A site that mixes hydrocarbon side chains with polar groups poses a double problem: a binder must cover the nonpolar surface closely while leaving each polar group either a partner or access to water. The target here, a YdaS family helix-turn-helix protein, presents such a mixture across its helices and adjoining loops, and the binder is a nanobody. All structures and binding effects described are computed predictions, not experimental findings.

Target sequence: MNLLEFIKPLDKNALQALATRCDTTPGQLKQVAYGNRRANAALAIALDRETSGVVTCEETRPDIDWAYLRNSPASGETPDASRRPLRRRGERRGEDRRQSERRSGDRRA

Starting nanobody: EVQLVESGGGLVQPGGSLRLSCTTSTSGSSIIIEGWYRQAPGKQRELVASIFATGSTYYADSMKGRFTISRDNARNTVFLEMNNLTTEDTAVYYCNALLISPRRELYSYWGQGTQVTVSS

The two are predicted to dock like this:
């Protein structure tokens, strides 16, 4: 499913919740969905993760060689084995502190 | 508090049919989308079909024409009707629900999985 098909049926609250999980805004999601902007790889991955694979990173960024990345585990890790299904937010080591206040020094183009 | 209960898996002969069910119990959360996924031994989990709370459906290309997803909104139950099954359909089938909580937080929940085995 592409991003536009996914977000079209969502009300404003659901769209905001998705945007927050993906560390972006509803506006950015709409711009990507309508083709006015291209998602970066981080957003493509977040959409894949947060929609449980309904909007795949292959769908969002077909130009990236995802198959290579999936089959090239980092330094002895198995592919996808380190990922865990989402649970209730409180079960994950939830940061009661705002995660958005981390320094943004890693946002490089 | 949120629970997904799957049923309907089992052993079936090639060419046969199965109907999977997934009942989602919620406490104030709203269902956005539900889906069926499958994972065969040694393979990655893959999307089979999805259904929005609005009734809109989506099918993975490899499932087209054989599988049907539907939803009973009154019972919060999603069905996957699988027809003309082959041995390649043998997998653990998982239901998934994406919900928005009363606090406007997005959560994804998975069932425990139900085994579907197609063998002659």
């Amino acid at each position: 499913m592409n991003l536009l098909e996914f977000i079209k049926p969502l009300d404003k609250n659901a769209l905001q919740a998705l945007a927050t999980r993906c560390d972006t805004t509803p506006g950015q999601l709409k711009q990507v969905a309508y083709g006015n902007r291209r998602a970066n790889a981080a957003l493509a991955i977040a959409l894949d993760r947060e929609t449980s694979g309904v909007v795949t990173c292959e769908e969002t960024r077909p130009d990236i060689d995802w198959a290579y990345l999936r089959n090239s585990p980092a330094s002895g890790e198995t592919p996808d084995a380190s990922r865990r299904p989402l649970r209730r937010r409180g079960e994950r080591r939830g940061e009661d502190r705002r995660q958005s206040e981390r320094r943004s020094g890693d946002r490089r183009a | 508090e949120v629970q997904l209960v799957e049923s309907g898996g089992g052993l079936v002969q090639p060419g046969g049919s199965l109907r999977l069910s997934c009942t989602t119990s919620t406490s104030g959360s709203s269902i956005i989308i539900e889906g069926w996924y499958r994972q065969a031994p040694g393979k990655q989990r893959e999307l089979v079909a999805s259904i929005f709370a609005t009734g809109s459906t989506y099918y993975a290309d490899s499932m087209k024409g054989r599988f049907t997803i539907s939803r009973d909104n009154a019972r919060n139950t999603v069905f996957l009707e699988m027809n003309n099954l082959t041995t390649e359909d043998t997998a653990v089938y998982y239901c998934n629900a994406l919900l928005i909580s009363p606090r406007r937080e997005l959560y994804s929940y998975w069932g425990q999985g139900t085994q579907v085995t197609v063998s002659s």

Residues are numbered sequentially along each chain, not by an antibody scheme. In the starting model, the nanobody's CDR1 and CDR2 loops cover target residues including Met1, Phe6, Pro9 and Val54. CDR3 lies along the target's helical stretch from Asn13 to Arg21 and, together with framework Tyr37, hydrogen bonds to target Ser52. Each round makes one mutation in the parent, meaning the best design so far.

The first round tries F52L, which on this prediction would make binding about the same. In CDR2, Phe52 rests against target Met1, Phe6 and Pro9. The smaller leucine keeps Met1 and Pro9 but loses Phe6, the nanobody shifts, and its Tyr58 loses a hydrogen bond to the backbone of target Met1. These losses seem to cost little, but nothing is gained, so Phe52 stays.

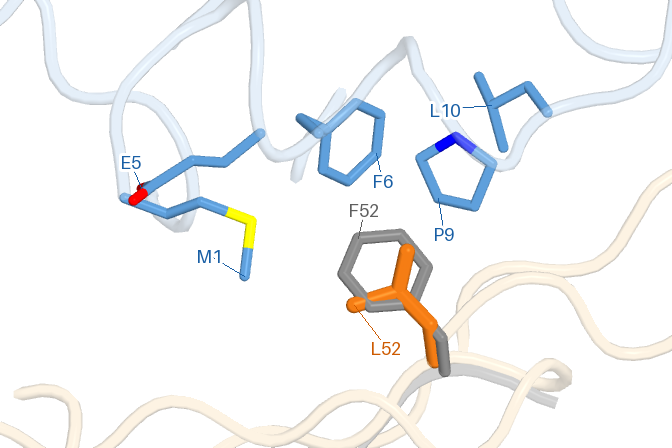
F52L beside target Met1, Glu5, Phe6, Pro9 and Leu10, with the old side chain gray, the new one orange and target residues blue. Dashes in these pictures mark polar contacts in a single prediction; the text counts only contacts that most of the models share.

Next comes Y58F: essentially no change in predicted binding. Removing the hydroxyl from this CDR2 tyrosine removes its hydrogen bond to the backbone of target Met1, while the ring stays against that residue as the pose adjusts. The bond may be worth little because water can satisfy the same groups. The parent keeps Tyr58.

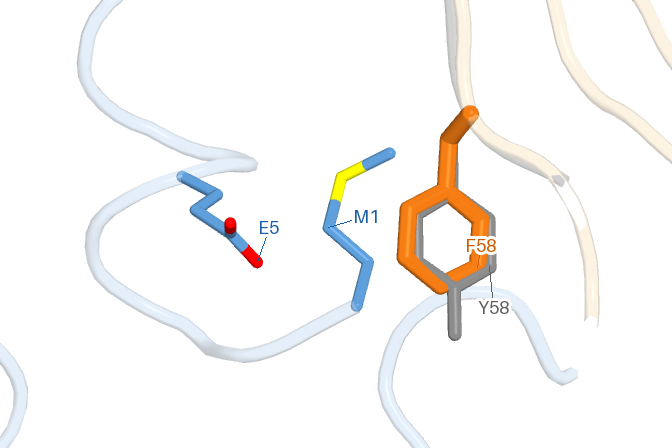
Y58F with target Met1 and Glu5.

Here R104G raises predicted binding greatly. Arg104 in CDR3 lies against target Asn13, whereas glycine only grazes target Ala17. The nanobody repositions, and its Ile100 also loses contact with Asn13. The contacts do not explain so large a gain. Glycine may permit a more comfortable loop conformation, or removing a positive charge may help against this arginine-rich target. R104G is carried forward.

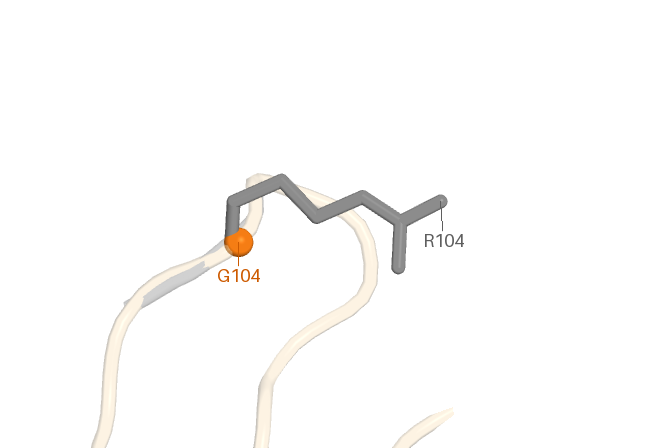
R104G, with the old binder laid onto the new pose and no target residue close enough to draw.

For L106Y, the computed effect is unfavorable for binding. Leu106 in CDR3 sits against target Ala17, Leu18 and Arg21. Tyrosine keeps these neighbors, reaches target Glu50 and hydrogen bonds to its backbone, while binder Ile100 regains target Asn13. Added contacts therefore need not mean improvement; perhaps accommodating the ring and its hydroxyl costs more than they return. Leucine stays.

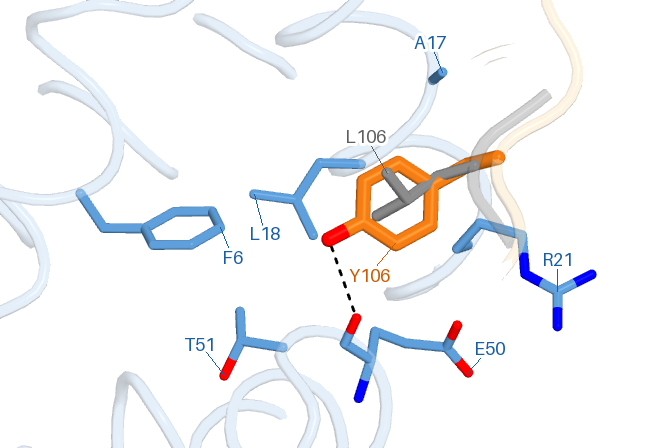
L106Y among target Phe6, Ala17, Leu18, Arg21, Glu50 and Thr51, with the old binder laid onto the new pose.

As modelled, Y107D would make little difference to binding. Tyr107 in CDR3 has no lasting contact with the target, and aspartate only brushes target Arg21. The pose moves, with binder Ile100 trading target Ala14 for Asn13. Opposite charges attract, but such a glancing encounter probably offers little in water. The parent is unchanged.

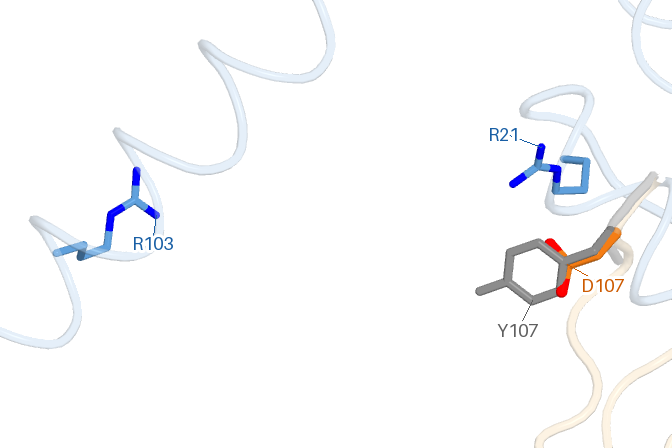
Y107D with the target's Arg21 and Arg103.

Then L106F: a worse binder, by prediction. Where leucine meets target Ala17, Leu18 and Arg21, phenylalanine retains only Arg21. Both side chains are nonpolar, so shape is the likely difference, with this flat ring fitting the helix less well than branched leucine. The mutation is dropped.

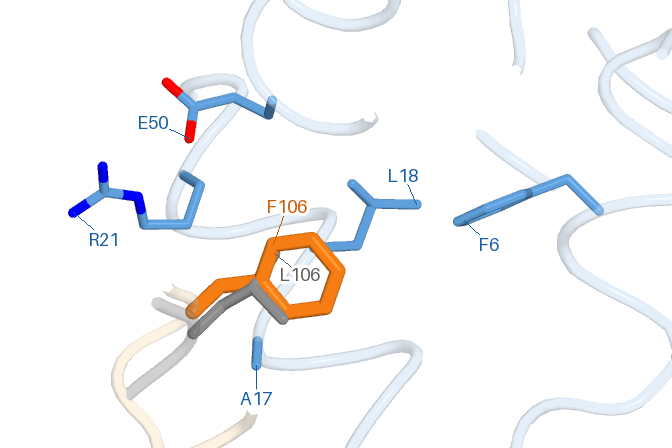
L106F with target Phe6, Ala17, Leu18, Arg21 and Glu50.

In this round L98F lowers predicted binding sharply. Leu98 in CDR3 nestles against target Thr51, and with phenylalanine there the nanobody cannot be placed reliably on the target. That leaves no new contacts to interpret, though a reasonable guess is that the space beside Thr51 is too tight for a ring. The parent stands.

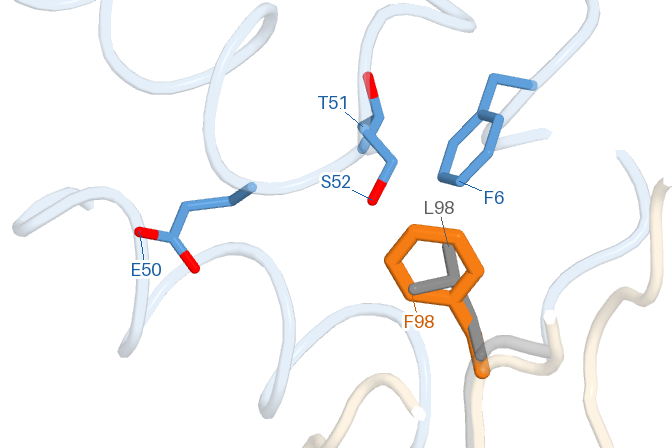
L98F with target Phe6, Glu50, Thr51 and Ser52.

The expected effect of S50R is strongly unfavorable for binding. The binder's Ser50, in CDR2, makes only light contact with target Met1 and Val54, and the arginine variant has no dependable bound arrangement. Light contact need not mean spare room: a long, charged side chain would plausibly crowd these nonpolar neighbors and lose its water without compensation. Serine is retained.

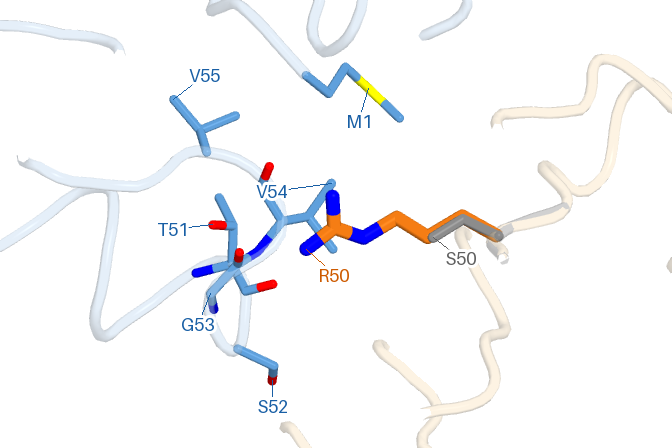
S50R laid onto the earlier design's pose, with target Met1, Thr51, Ser52, Gly53, Val54 and Val55.

On this prediction, L98I would leave binding much as it is. Leucine and isoleucine both rest on target Thr51. They have the same size and similar hydrophobicity, differing in where the side chain branches, and this parent appears to accept either shape. The mutation is not adopted.

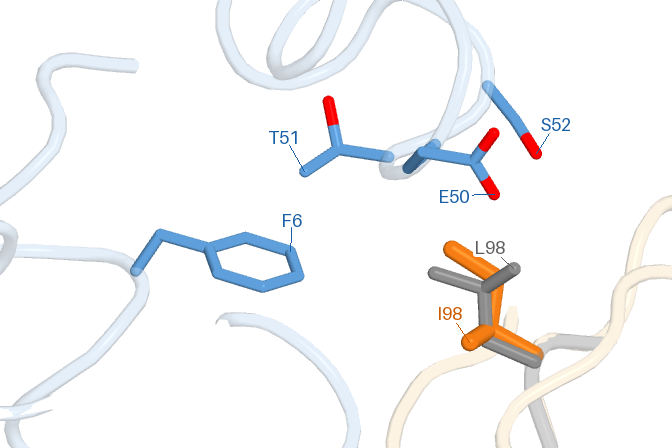
L98I with target Phe6, Glu50, Thr51 and Ser52.

Now L106W: a better binder in the model. Tryptophan preserves leucine's contacts with target Ala17, Leu18 and Arg21, extends to Phe6, Leu10 and Ala14, and hydrogen bonds to the backbone of target Glu50. Elsewhere, binder Ile100 regains target Asn13, while binder Ser108 loses its hydrogen bond to target Ser52. Tyrosine also bonds to Glu50 yet fares worse than leucine, so that bond alone is an unlikely explanation. More probably, the broad indole covers nonpolar surface that the smaller side chains miss. L106W joins R104G in the parent.

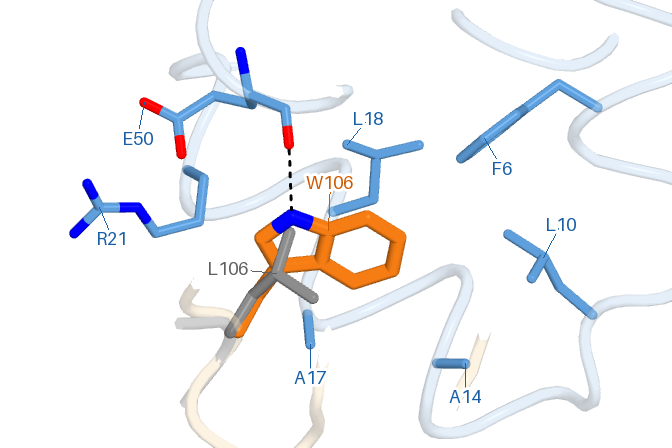
L106W with target Phe6, Leu10, Ala14, Ala17, Leu18, Arg21 and Glu50.

Here S108L lowers computed binding by a wide margin. In this parent, Ser108 of CDR3 only skims target Ser52. Leucine makes fuller contact with it, but binder Trp106 loses target Leu10. A bulky hydrocarbon may suit this polar spot poorly and also disturb the seating of the nearby tryptophan. Ser108 stays.

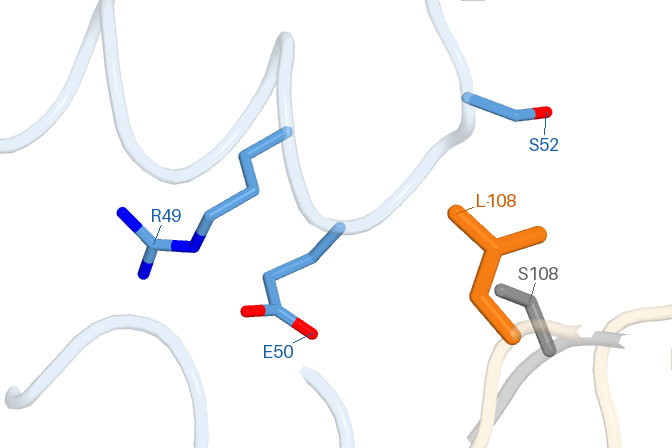
S108L with target Arg49, Glu50 and Ser52.

For T54A, the predicted effect is about neutral for binding. Neither threonine nor alanine at this CDR2 position holds a consistent contact with the target, which may explain the indifference. The pose changes and framework Trp110 comes to rest on target Ser52, without evident benefit. The parent keeps threonine.

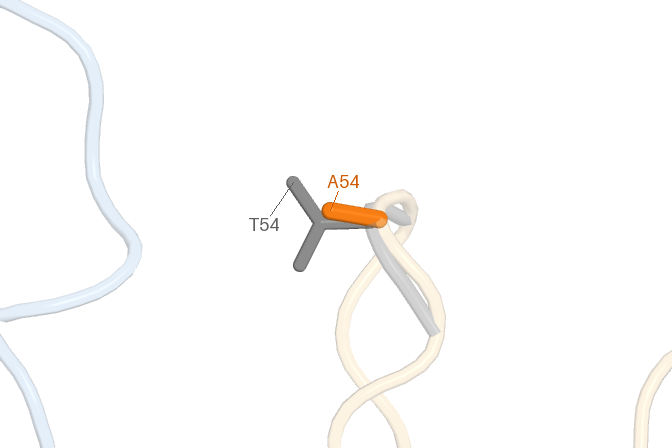
T54A, with the old binder laid onto the new pose and no target residue near enough to show.

According to the model, W106E would make binding far weaker. Tryptophan spans the target from Phe6 and Leu10 to Arg21, whereas the glutamate variant finds no trustworthy placement. Although glutamate could in principle pair with Arg21, it probably cannot replace the indole's nonpolar coverage, and its carboxylate cannot donate a hydrogen bond to the backbone of target Glu50. Trp106 remains.

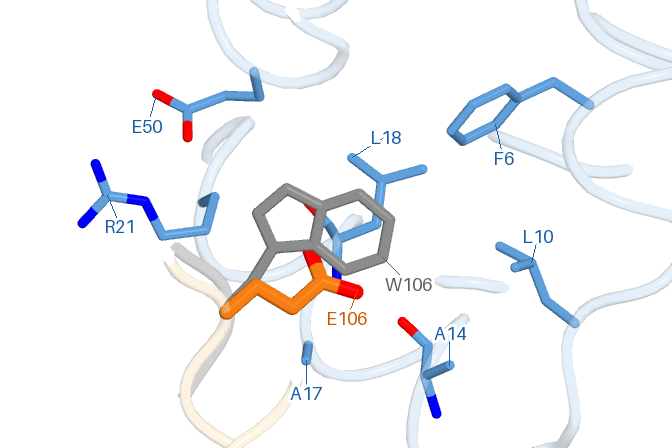
W106E laid onto the earlier design's pose, with target Phe6, Leu10, Ala14, Ala17, Leu18, Arg21 and Glu50.

L98I is tried on the current parent: a better binder, as computed. Leu98 now touches target Phe6 as well as Thr51. Isoleucine keeps only Thr51, the nanobody shifts, and its Ser108 recovers the hydrogen bond to target Ser52. The earlier parent, in which this mutation is neutral, differs only at position 106, so the benefit depends on that residue. Perhaps, with Trp106 also touching Phe6, isoleucine lets the loop settle more comfortably. L98I is carried forward.

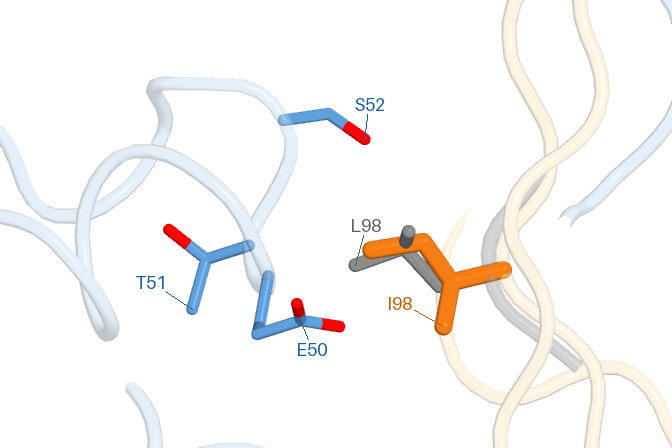
L98I with target Glu50, Thr51 and Ser52, the old binder laid onto the new pose.

In the next round P102R keeps predicted binding roughly steady. Neither proline nor arginine at this CDR3 position engages the target persistently, although the pose moves. The side chain probably faces solvent, where a large change in chemistry can matter little. Proline is kept.

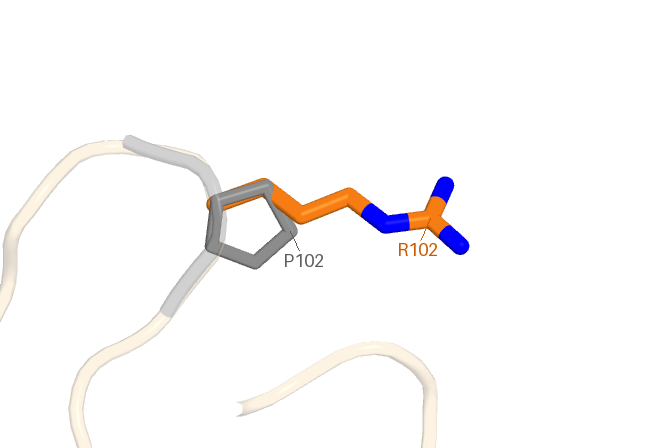
P102R, with no target residue close enough to draw.

Applied to this parent, Y58F has a roughly neutral effect on modelled binding. Again the pose shifts and the ring stays on target Met1 while the backbone hydrogen bond disappears. The same result in two backgrounds suggests that the hydroxyl is dispensable, but the parent remains as it is.

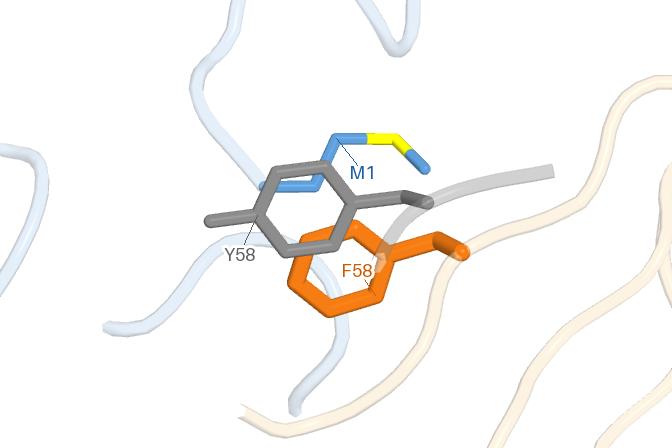
Y58F beside target Met1.

On this prediction, W106R would make binding much weaker. Tryptophan's broad contact with the target and its bond to target Glu50 give way to a complex too uncertain to interpret. Arginine is large and can donate hydrogen bonds, but it would bring a positive charge onto nonpolar surface beside target Arg21. Since glutamate also fares badly, this patch seems to reject either charge. Tryptophan is retained.

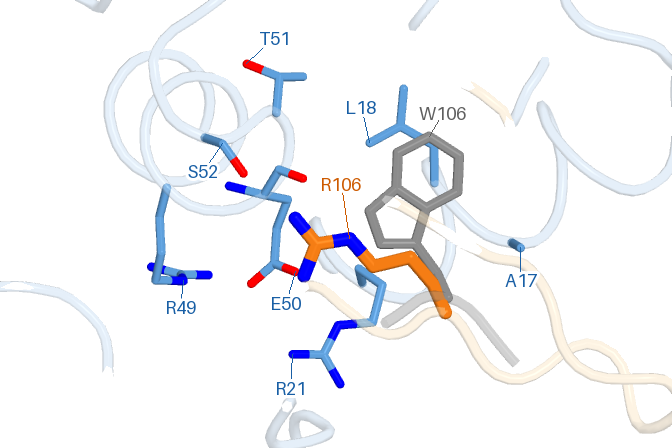
W106R laid onto the earlier design's pose, with target Ala17, Leu18, Arg21, Arg49, Glu50, Thr51 and Ser52.

The best design overall combines R104G, L106W and L98I. It is predicted to be far better than the starting nanobody, and its interface is modelled with confidence.

Final nanobody: EVQLVESGGGLVQPGGSLRLSCTTSTSGSSIIIEGWYRQAPGKQRELVASIFATGSTYYADSMKGRFTISRDNARNTVFLEMNNLTTEDTAVYYCNAILISPRGEWYSYWGQGTQVTVSS

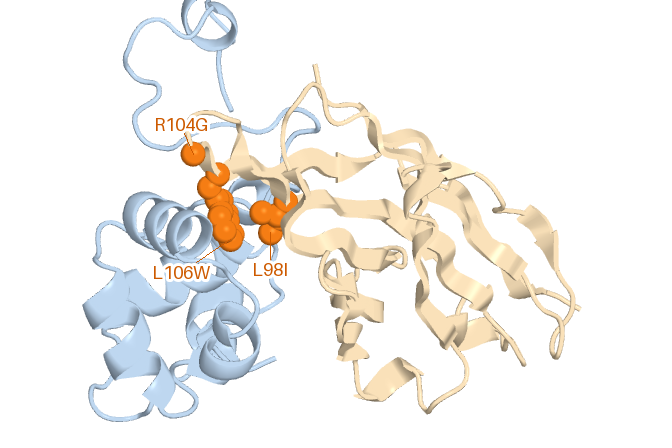
The whole final complex, with the target pale blue, the binder pale orange and the side chains that differ from the start as orange spheres.

Against this target, the predictions favor a closely fitted CDR3. Binder position 106 does best with tryptophan, covering target Phe6, Leu10, Ala14, Ala17, Leu18 and Arg21 while bonding to the Glu50 backbone. Position 98 suits a branched aliphatic residue against target Thr51, preferably isoleucine once Trp106 is present. Glycine is strongly preferred to arginine at 104, and small, polar serine to leucine at 108.

Around these, binder Tyr37 and Asn96 hydrogen bond to target Ser52, with binder Trp110 alongside. The nanobody's Ile33 and Leu47 cover target Val54, and its Ile100 lies along the target helix, though none of these positions is tested by mutation. Near target Met1, binder position 52 accepts phenylalanine or leucine, and 58 accepts tyrosine or phenylalanine. The mutations tried at binder positions 54, 102 and 107 offer little. The predictions argue against a charge or a smaller aromatic ring at 106, and against added bulk in the form of phenylalanine at 98, arginine at 50 or leucine at 108.